A phenylalanine on a β-strand, near an isoleucine and a second phenylalanine in a loop, gives this site its aromatic character. The target is a DUF2922 domain-containing protein from Mahella, and the binder is an antibody Fv. All structures and binding effects here come from prediction, not from laboratory measurement.

Target sequence: MENVLELLFENAAGRAFRITLNDPKPDLTPAQIQSAMALVLSNDIFDLEAGPYTISGANIITTDTTPIELA

Starting design: VH: EVQLVESGGGLVQPGGSLRLSCAASGFTFSDYSIHWVRQAPGKGLEWVASIIIVLDYESYADSVKGRFTISADTSKNTAYLQMNSLRAEDTAVYYCARAFIGYSKRIRQPGNSSFDYWGQGTLVTVSS VL: DIQMTQSPSSLSASVGDRVTITCRASQSIDDDLAWYQQKPGKAPKLLIYSASSLQSGVPSRFSGSRSGTDFTLTISSLQPEDFATYYCQQYDSSPYTFGQGTKVEIK

The two are predicted to dock like this:
Amino acid sequence: MENVLELLFENAAGRAFRITLNDPKPDLTPAQIQSAMALVLSNDIFDLEAGPYTISGANIITTDTTPIELA
Amino acid sequence: EVQLVESGGGLVQPGGSLRLSCAASGFTFSDYSIHWVRQAPGKGLEWVASIIIVLDYESYADSVKGRFTISADTSKNTAYLQMNSLRAEDTAVYYCARAFIGYSKRIRQPGNSSFDYWGQGTLVTVSS
Amino acid sequence: DIQMTQSPSSLSASVGDRVTITCRASQSIDDDLAWYQQKPGKAPKLLIYSASSLQSGVPSRFSGSRSGTDFTLTISSLQPEDFATYYCQQYDSSPYTFGQGTKVEIK
């Protein structure tokens, strides 16, 4: 089982931007995630032409692979 | 005034353990990442581990995975490096440094900024 | 892992000389490169970030530049206090690797 934290941002033009983090702690709270996303925005790390980005959402993506044994 | 002060270094036998501390002051601790960088005598700098404090997200160099654990206590504004199963090659001065929480545009993952403030270092000697 | 190859490993120069140190990344790191100065017995000090941005409080004789994956630290007029070892570091992706260092000795 693999987990990926997905942080979603978008600008006024609707252009989306996504940051991913592999194997996040399972007990992360929405408040911690929102604080981390706010820090990313405030540190002015986007060098993009389409103006400022805002937070649009976050997801935990869980992938579980069950191998099927073949004869 | 931004300050980072390492402590906990000393002499330890191979297979032993030490816990290093990095006491921070003069900035909002939880807004940053903390990194441990070591320097063996007469050698260059080697990144060891980091923690993105707000996410409790830990990263490690391959040479220390499974043996070292980085953590942070926001109530004390202090980061820690728990070092277990120590080897002679772990002998070094250990520095802590801070960085802004950054982002790598190329790989679309959390990255770091440069390390703008460093502590004075603490010496760890692993010898029989 | 991203390897940072720094050259030369050491150099000797006179006060007033122009000194150039190079660092090559094994793959693209954009502008996510820093230069540090370390004097004997001291912690490293940040000089340049984002490949070419001068850290506050660092003398203007220090400058950084980039061409593709090749990065250069230049000291335009070497001063006696510039005797030190210089390191480049990529901070694009973990592990955050350093170059091997360049020791600058003043004649």
């Amino acid at each position: 089982m693999e987990n990926v934290l997905e942080l979603l941002f978008e600008n006024a033009a609707g252009r989306a931007f996504r940051i991913t983090l592999n194997d996040p702690k399972p007990d992360l709270t929405p408040a911690q995630i929102q604080s981390a996303m706010a820090l990313v925005l405030s540190n002015d790390i986007f060098d993009l032409e389409a103006g400022p980005y805002t937070i649009s959402g976050a997801n935990i993506i869980t992938t579980d692979t069950t191998p099927i044994e073949l004869a | 005034e931004v300050q980072l002060v390492e402590s906990g270094g000393g002499l330890v036998q191979p297979g032993g353990s030490l816990r290093l501390s990095c006491a921070a002051s003069g900035f909002t601790f939880s807004d940053y990442s903390i990194h441990w960088v070591r320097q063996a005598p007469g050698k260059g700098l080697e990144w060891v581990a980091s923690i993105i404090i707000v996410l409790d997200y830990e990263s490690y160099a391959d040479s220390v995975k499974g043996r070292f654990t980085i953590s942070a206590d926001t109530s004390k504004n202090t980061a820690y490096l728990q070092m277990n199963s120590l080897r002679a090659e772990d002998t070094a001065v250990y520095y802590c440094a801070r960085a802004f929480i950054g982002y790598s545009k190329r790989i679309r993952q959390p990255g770091n900024s440069s390390f703008d403030y460093w502590g004075q270092g603490t010496l760890v000697t692993v010898s029989s | 892992d991203i390897q940072m190859t720094q050259s030369p490993s050491s150099l000797s120069a006179s006060v007033g000389d122009r000194v150039t140190i190079t660092c090559r990344a094994s793959q693209s790191i954009d502008d996510d490169l820093a230069w540090y100065q370390q004097k004997p017995g001291k912690a490293p000090k940040l000089l340049i970030y984002s490949a070419s941005s001068l850290q506050s409080g660092v003398p203007s004789r220090f400058s950084g530049s980039r061409s593709g994956t090749d990065f250069t630290l230049t000291i335009s007029s070497l001063q006696p206090e510039d005797f030190a070892t210089y390191y480049c570091q990529q901070y694009d992706s973990s592990p955050y690797t350093f170059g091997q260092g360049t020791k600058v000795e003043i004649k």

Numbering is sequential along each chain. Binder residues are labelled heavy or light, and all others belong to the target. At the start, CDR-H3 meets the surface around F17, I19 and F46, while CDR-H2 reaches from L21 past K25 to a helix.

## Heavy L55P+P110I

The heavy L55P+P110I variant is predicted to bind far more weakly than the starting design. Originally, heavy L55 rests against L28 and A36, and heavy P110 against I19 and L21. The variant finds no reliable pose. Adding one proline and removing another may reshape both loops, but neither edit can be singled out.

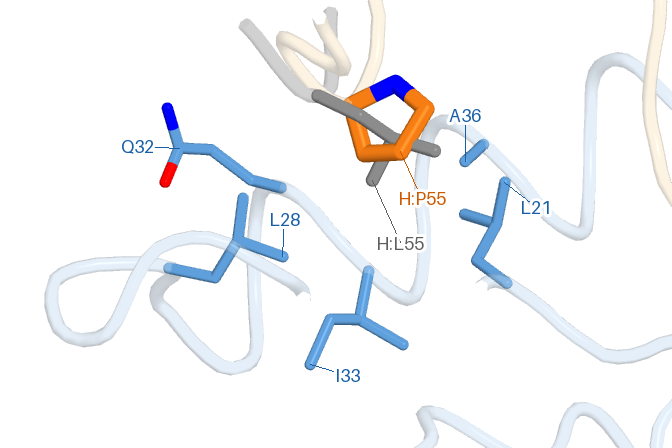
Heavy L55P is shown with the old side chain gray, the new one orange and target residues, including L28 and A36, blue. Only one of the repeated predictions is pictured each time, with dashes for its possible hydrogen bonds; the text counts only contacts that most of the models share.

## Heavy Y57V+R108K

Should the binder carry heavy Y57V+R108K, its predicted affinity falls sharply. In the current lead, heavy Y57 contacts L21 and hydrogen-bonds to the N22 backbone, while heavy R108 lies against F17 and pairs backbones with T20. No dependable pose emerges for the variant, so lost aromatic packing is only one possible cause.

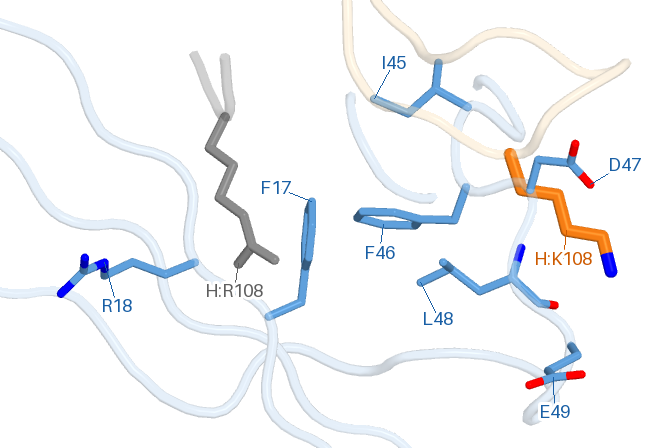
Heavy R108K, laid onto the earlier pose, is shown near target F17, R18 and F46.

## Heavy D31T+Q109T

Heavy D31T+Q109T leaves the modelled interaction about as strong as before. Heavy T31 contacts L39 just as the aspartate does. Heavy T109 replaces a glancing contact with a hydrogen bond to the T20 backbone, which may only repay the cost of displacing water. Neither edit is kept.

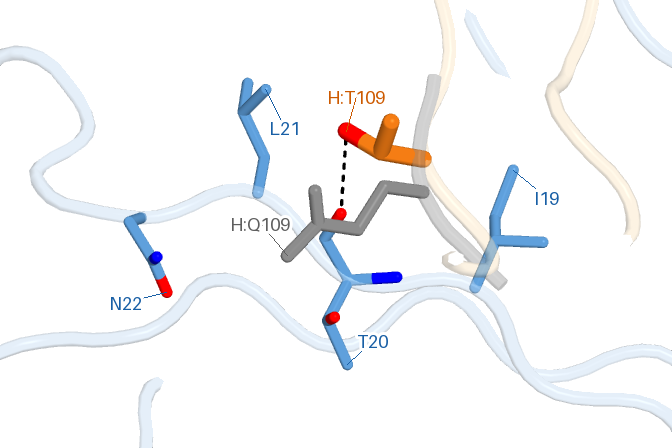
Heavy Q109T is shown beside target I19, T20, L21 and N22.

## Heavy P110R

After heavy P110R, the binder shows a predicted loss in affinity. The proline covers I19 and L21, whereas the arginine merely grazes D44. The pose shifts, bringing new CDR-H2 contacts with L21 and I33 but breaking the salt bridge from heavy K105 to D47. A charged group probably suits this nonpolar patch poorly.

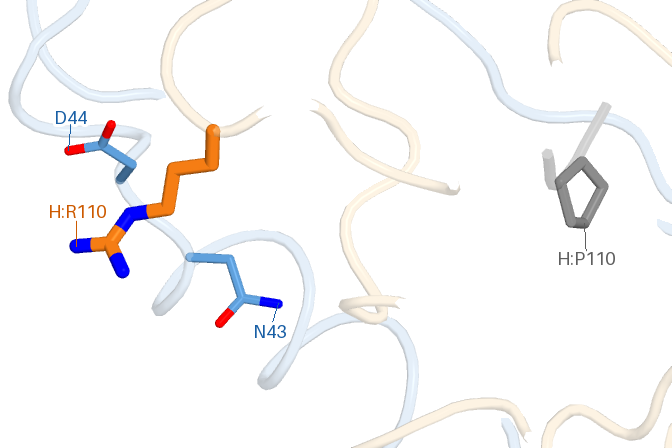
Heavy P110R is shown near target N43 and D44, with the old binder laid onto the new pose.

## Heavy Y103K

The heavy Y103K edit hurts predicted binding. The tyrosine nestles among F17, I19, I45 and F46, but the lysine only skims N43 and D44. As the pose moves, heavy K105 loses its salt bridge and heavy R108 leaves F17. The ring appears to anchor the loop in a way that a flexible, charged chain cannot.

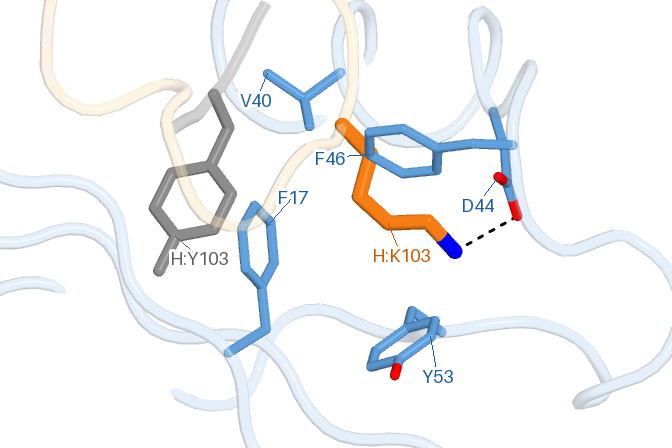
Heavy Y103K is shown near target F17, D44 and F46, with the old binder laid onto the new pose.

## Heavy F100L

The heavy F100L variant is predicted to bind more strongly than the starting design, and it becomes the current lead. Both side chains lean on N43, so the contacts do not explain the gain. The smaller leucine may simply fit more comfortably.

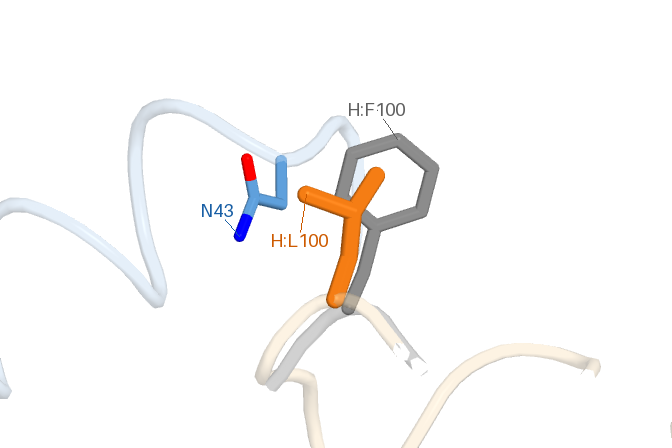
Heavy F100L is shown beside target N43.

## Heavy V54I+Y103F

With heavy V54I+Y103F, affinity is expected to hold steady, and the current lead stays. Heavy I54 retains the backbone hydrogen bond to Q32 and the contacts with S35 and A36. Heavy F103 stays against F17, I19 and F46 and adds V40 and L48, suggesting that the ring matters more than the hydroxyl.

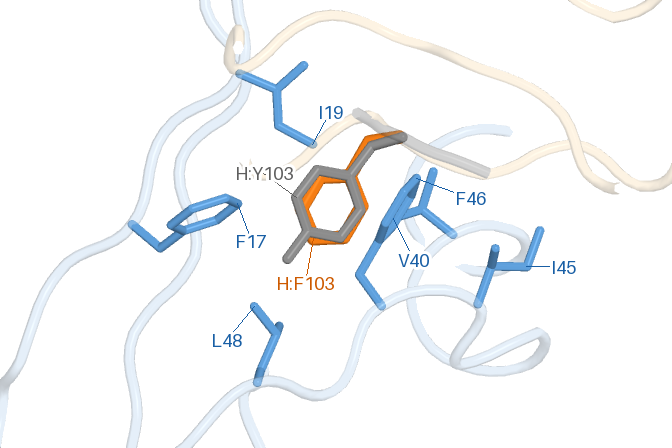
Heavy Y103F is shown among target F17, I19, V40, F46 and L48.

## Heavy L100I+Y103N

Heavy L100I+Y103N weakens the computed interaction. Heavy I100 still meets N43, but heavy N103 gives up F17, I19 and F46 for faint contacts nearby. Heavy R108 loses its backbone bond to T20, although CDR-H2 gains some packing. A small polar amide is probably a poor substitute for the ring, but either edit could contribute.

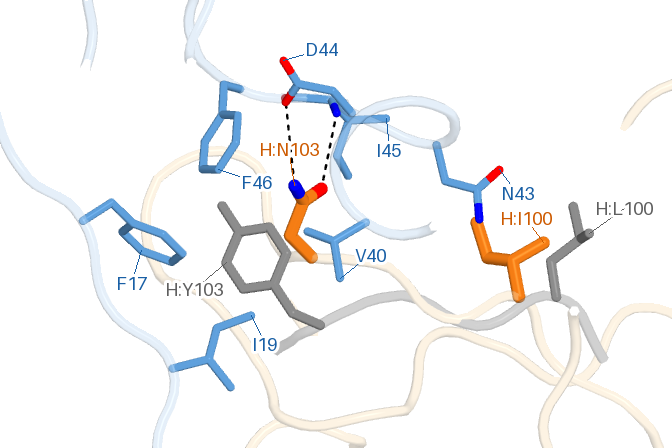
Heavy L100I+Y103N is shown with target F17, I19, N43 and F46.

## Heavy L100V+Q109W

After heavy L100V+Q109W, predicted affinity drops below that of the current lead. Heavy V100 remains against N43, and heavy W109 settles onto I19 and L21, where the glutamine makes little contact. However, the backbone bond from heavy R108 to T20 disappears. The bulky indole may disturb strand pairing, or the valine may fit less well.

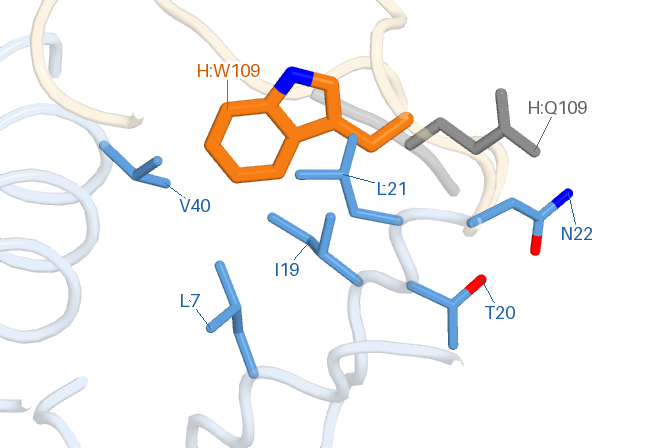
Heavy Q109W is shown beside target I19, T20 and L21.

## Heavy R108M

The heavy R108M edit is neutral for predicted binding and is not adopted here. Methionine preserves both the F17 contact and the backbone bond to T20, while heavy D56 gains a salt bridge to K25. The arginine's positive charge therefore seems dispensable.

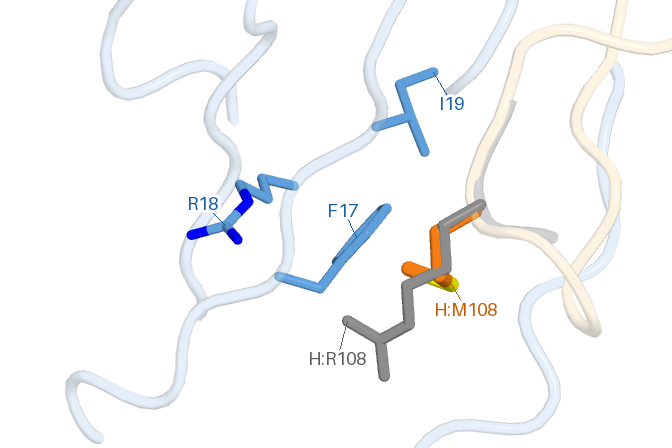
Heavy R108M is shown beside target F17, R18 and I19.

## Heavy I34M

The heavy I34M variant has modelled binding on par with the current lead, which is retained. Neither side chain at this CDR-H1 position makes lasting contact with the target, consistent with a tolerated exchange of nonpolar residues.

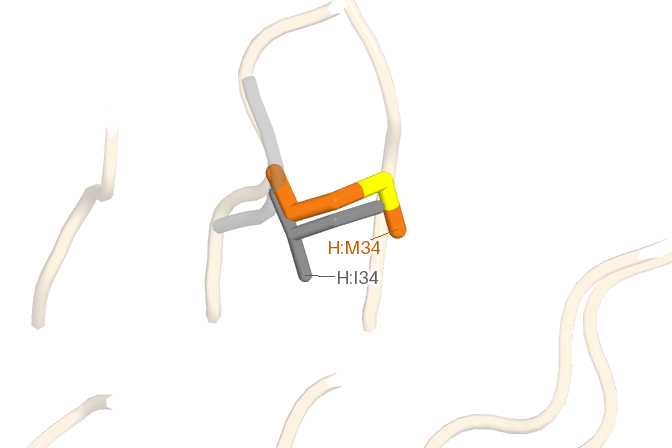
Heavy I34M is shown with no target residue close enough to draw.

## Heavy K105R+S113Q

Should the binder carry heavy K105R+S113Q, its predicted affinity rises, and both edits join the current lead. The lysine scarcely reaches D47 at this stage, whereas heavy R105 forms a salt bridge with it and contacts L48. Heavy Q113 brushes N43, where the serine has no steady partner. Elsewhere, heavy D56 pairs with K25 and heavy Y103 reaches V40. Arginine's longer reach is a plausible cause, though the edits are not tested separately.

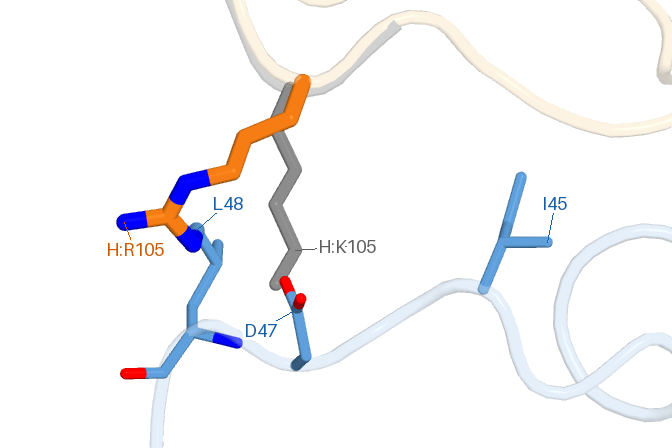
Heavy K105R is shown near target I45, D47 and L48.

## Heavy L100I

On its own, heavy L100I weakens the predicted interaction. Isoleucine contacts N43 as leucine does, but heavy Y103 loses touch with V40. Branching next to the backbone may nudge the loop, an interpretation that also fits the earlier variants with isoleucine or valine here.

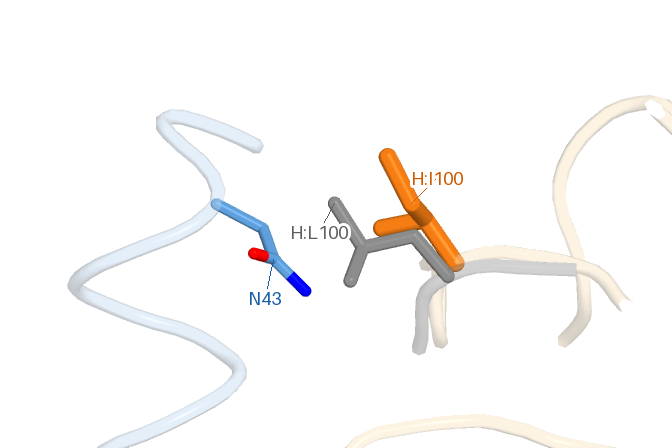
Heavy L100I is shown beside target N43.

## Heavy R108M+P110L

After heavy R108M+P110L, the binder shows a predicted gain in affinity and becomes the current lead. Heavy M108 keeps the arginine's contacts. Heavy L110 retains I19 and L21, reaches L7 and adds a backbone hydrogen bond with T20. Heavy L55, Y57 and I101 also gain contacts with Q32, P24 and L39, respectively. Because heavy R108M alone is neutral in an earlier lead, leucine is the likelier source: it offers more nonpolar reach and the backbone NH that proline lacks.

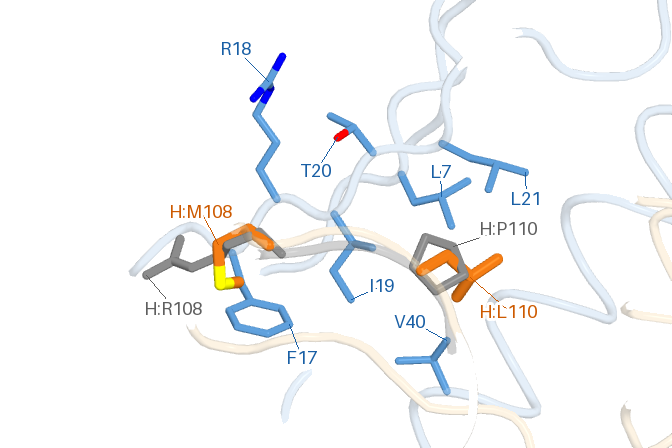
Heavy R108M+P110L is shown with target L7, F17, I19, T20 and L21.

## Heavy S30K+L110F

The heavy S30K+L110F pair is neutral for computed binding and is not kept. Heavy K30 loses the serine's faint contact with L39. Heavy F110 preserves the leucine's interactions and extends to A36 and V40, while heavy R105 gains F46 and heavy Y57 loses P24. The site seems to accommodate the ring without clear benefit.

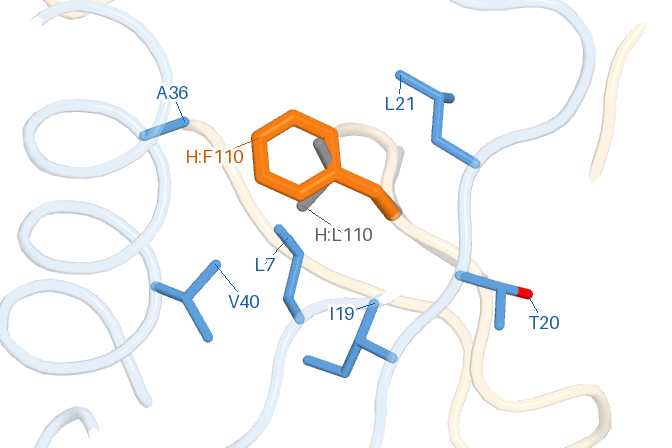
Heavy L110F is shown among target L7, I19, L21, A36 and V40.

## What the target asks of a binder

The best design carries heavy F100L+K105R+R108M+P110L+S113Q. It is predicted to bind far better than the start, with a confidently modelled interface.

Final design: VH: EVQLVESGGGLVQPGGSLRLSCAASGFTFSDYSIHWVRQAPGKGLEWVASIIIVLDYESYADSVKGRFTISADTSKNTAYLQMNSLRAEDTAVYYCARALIGYSRRIMQLGNQSFDYWGQGTLVTVSS VL: DIQMTQSPSSLSASVGDRVTITCRASQSIDDDLAWYQQKPGKAPKLLIYSASSLQSGVPSRFSGSRSGTDFTLTISSLQPEDFATYYCQQYDSSPYTFGQGTKVEIK

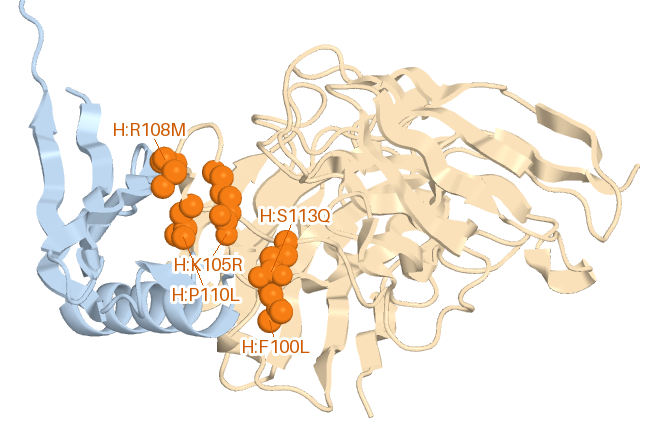
The final complex is shown with the target pale blue, the binder pale orange and side chains that differ from the start as orange spheres.

The predictions favor a CDR-H3 that covers nonpolar surface while pairing its backbone with T20. They prefer an aromatic ring at heavy 103, against F17, I19 and F46, and leucine or phenylalanine at heavy 110, against L7, I19 and L21. Heavy 108 accepts methionine or arginine alongside F17. Leucine fares best at heavy 100, and arginine at heavy 105 is favored together with glutamine at heavy 113, although its salt bridge is not among the final contacts.

CDR-H2 supplies much of the remaining interface, with aliphatic residues at heavy 54 and 55 on the helix, heavy Y57 against L21 and P24, and acidic residues at heavy 56 and 58 paired with K25.

The predictions argue against lysine or a small polar residue at heavy 103, arginine at heavy 110, β-branching at heavy 100 and added bulk that comes at the cost of pairing with T20. Proline at heavy 55 and valine at heavy 57 also warrant caution, though each is seen only alongside another edit.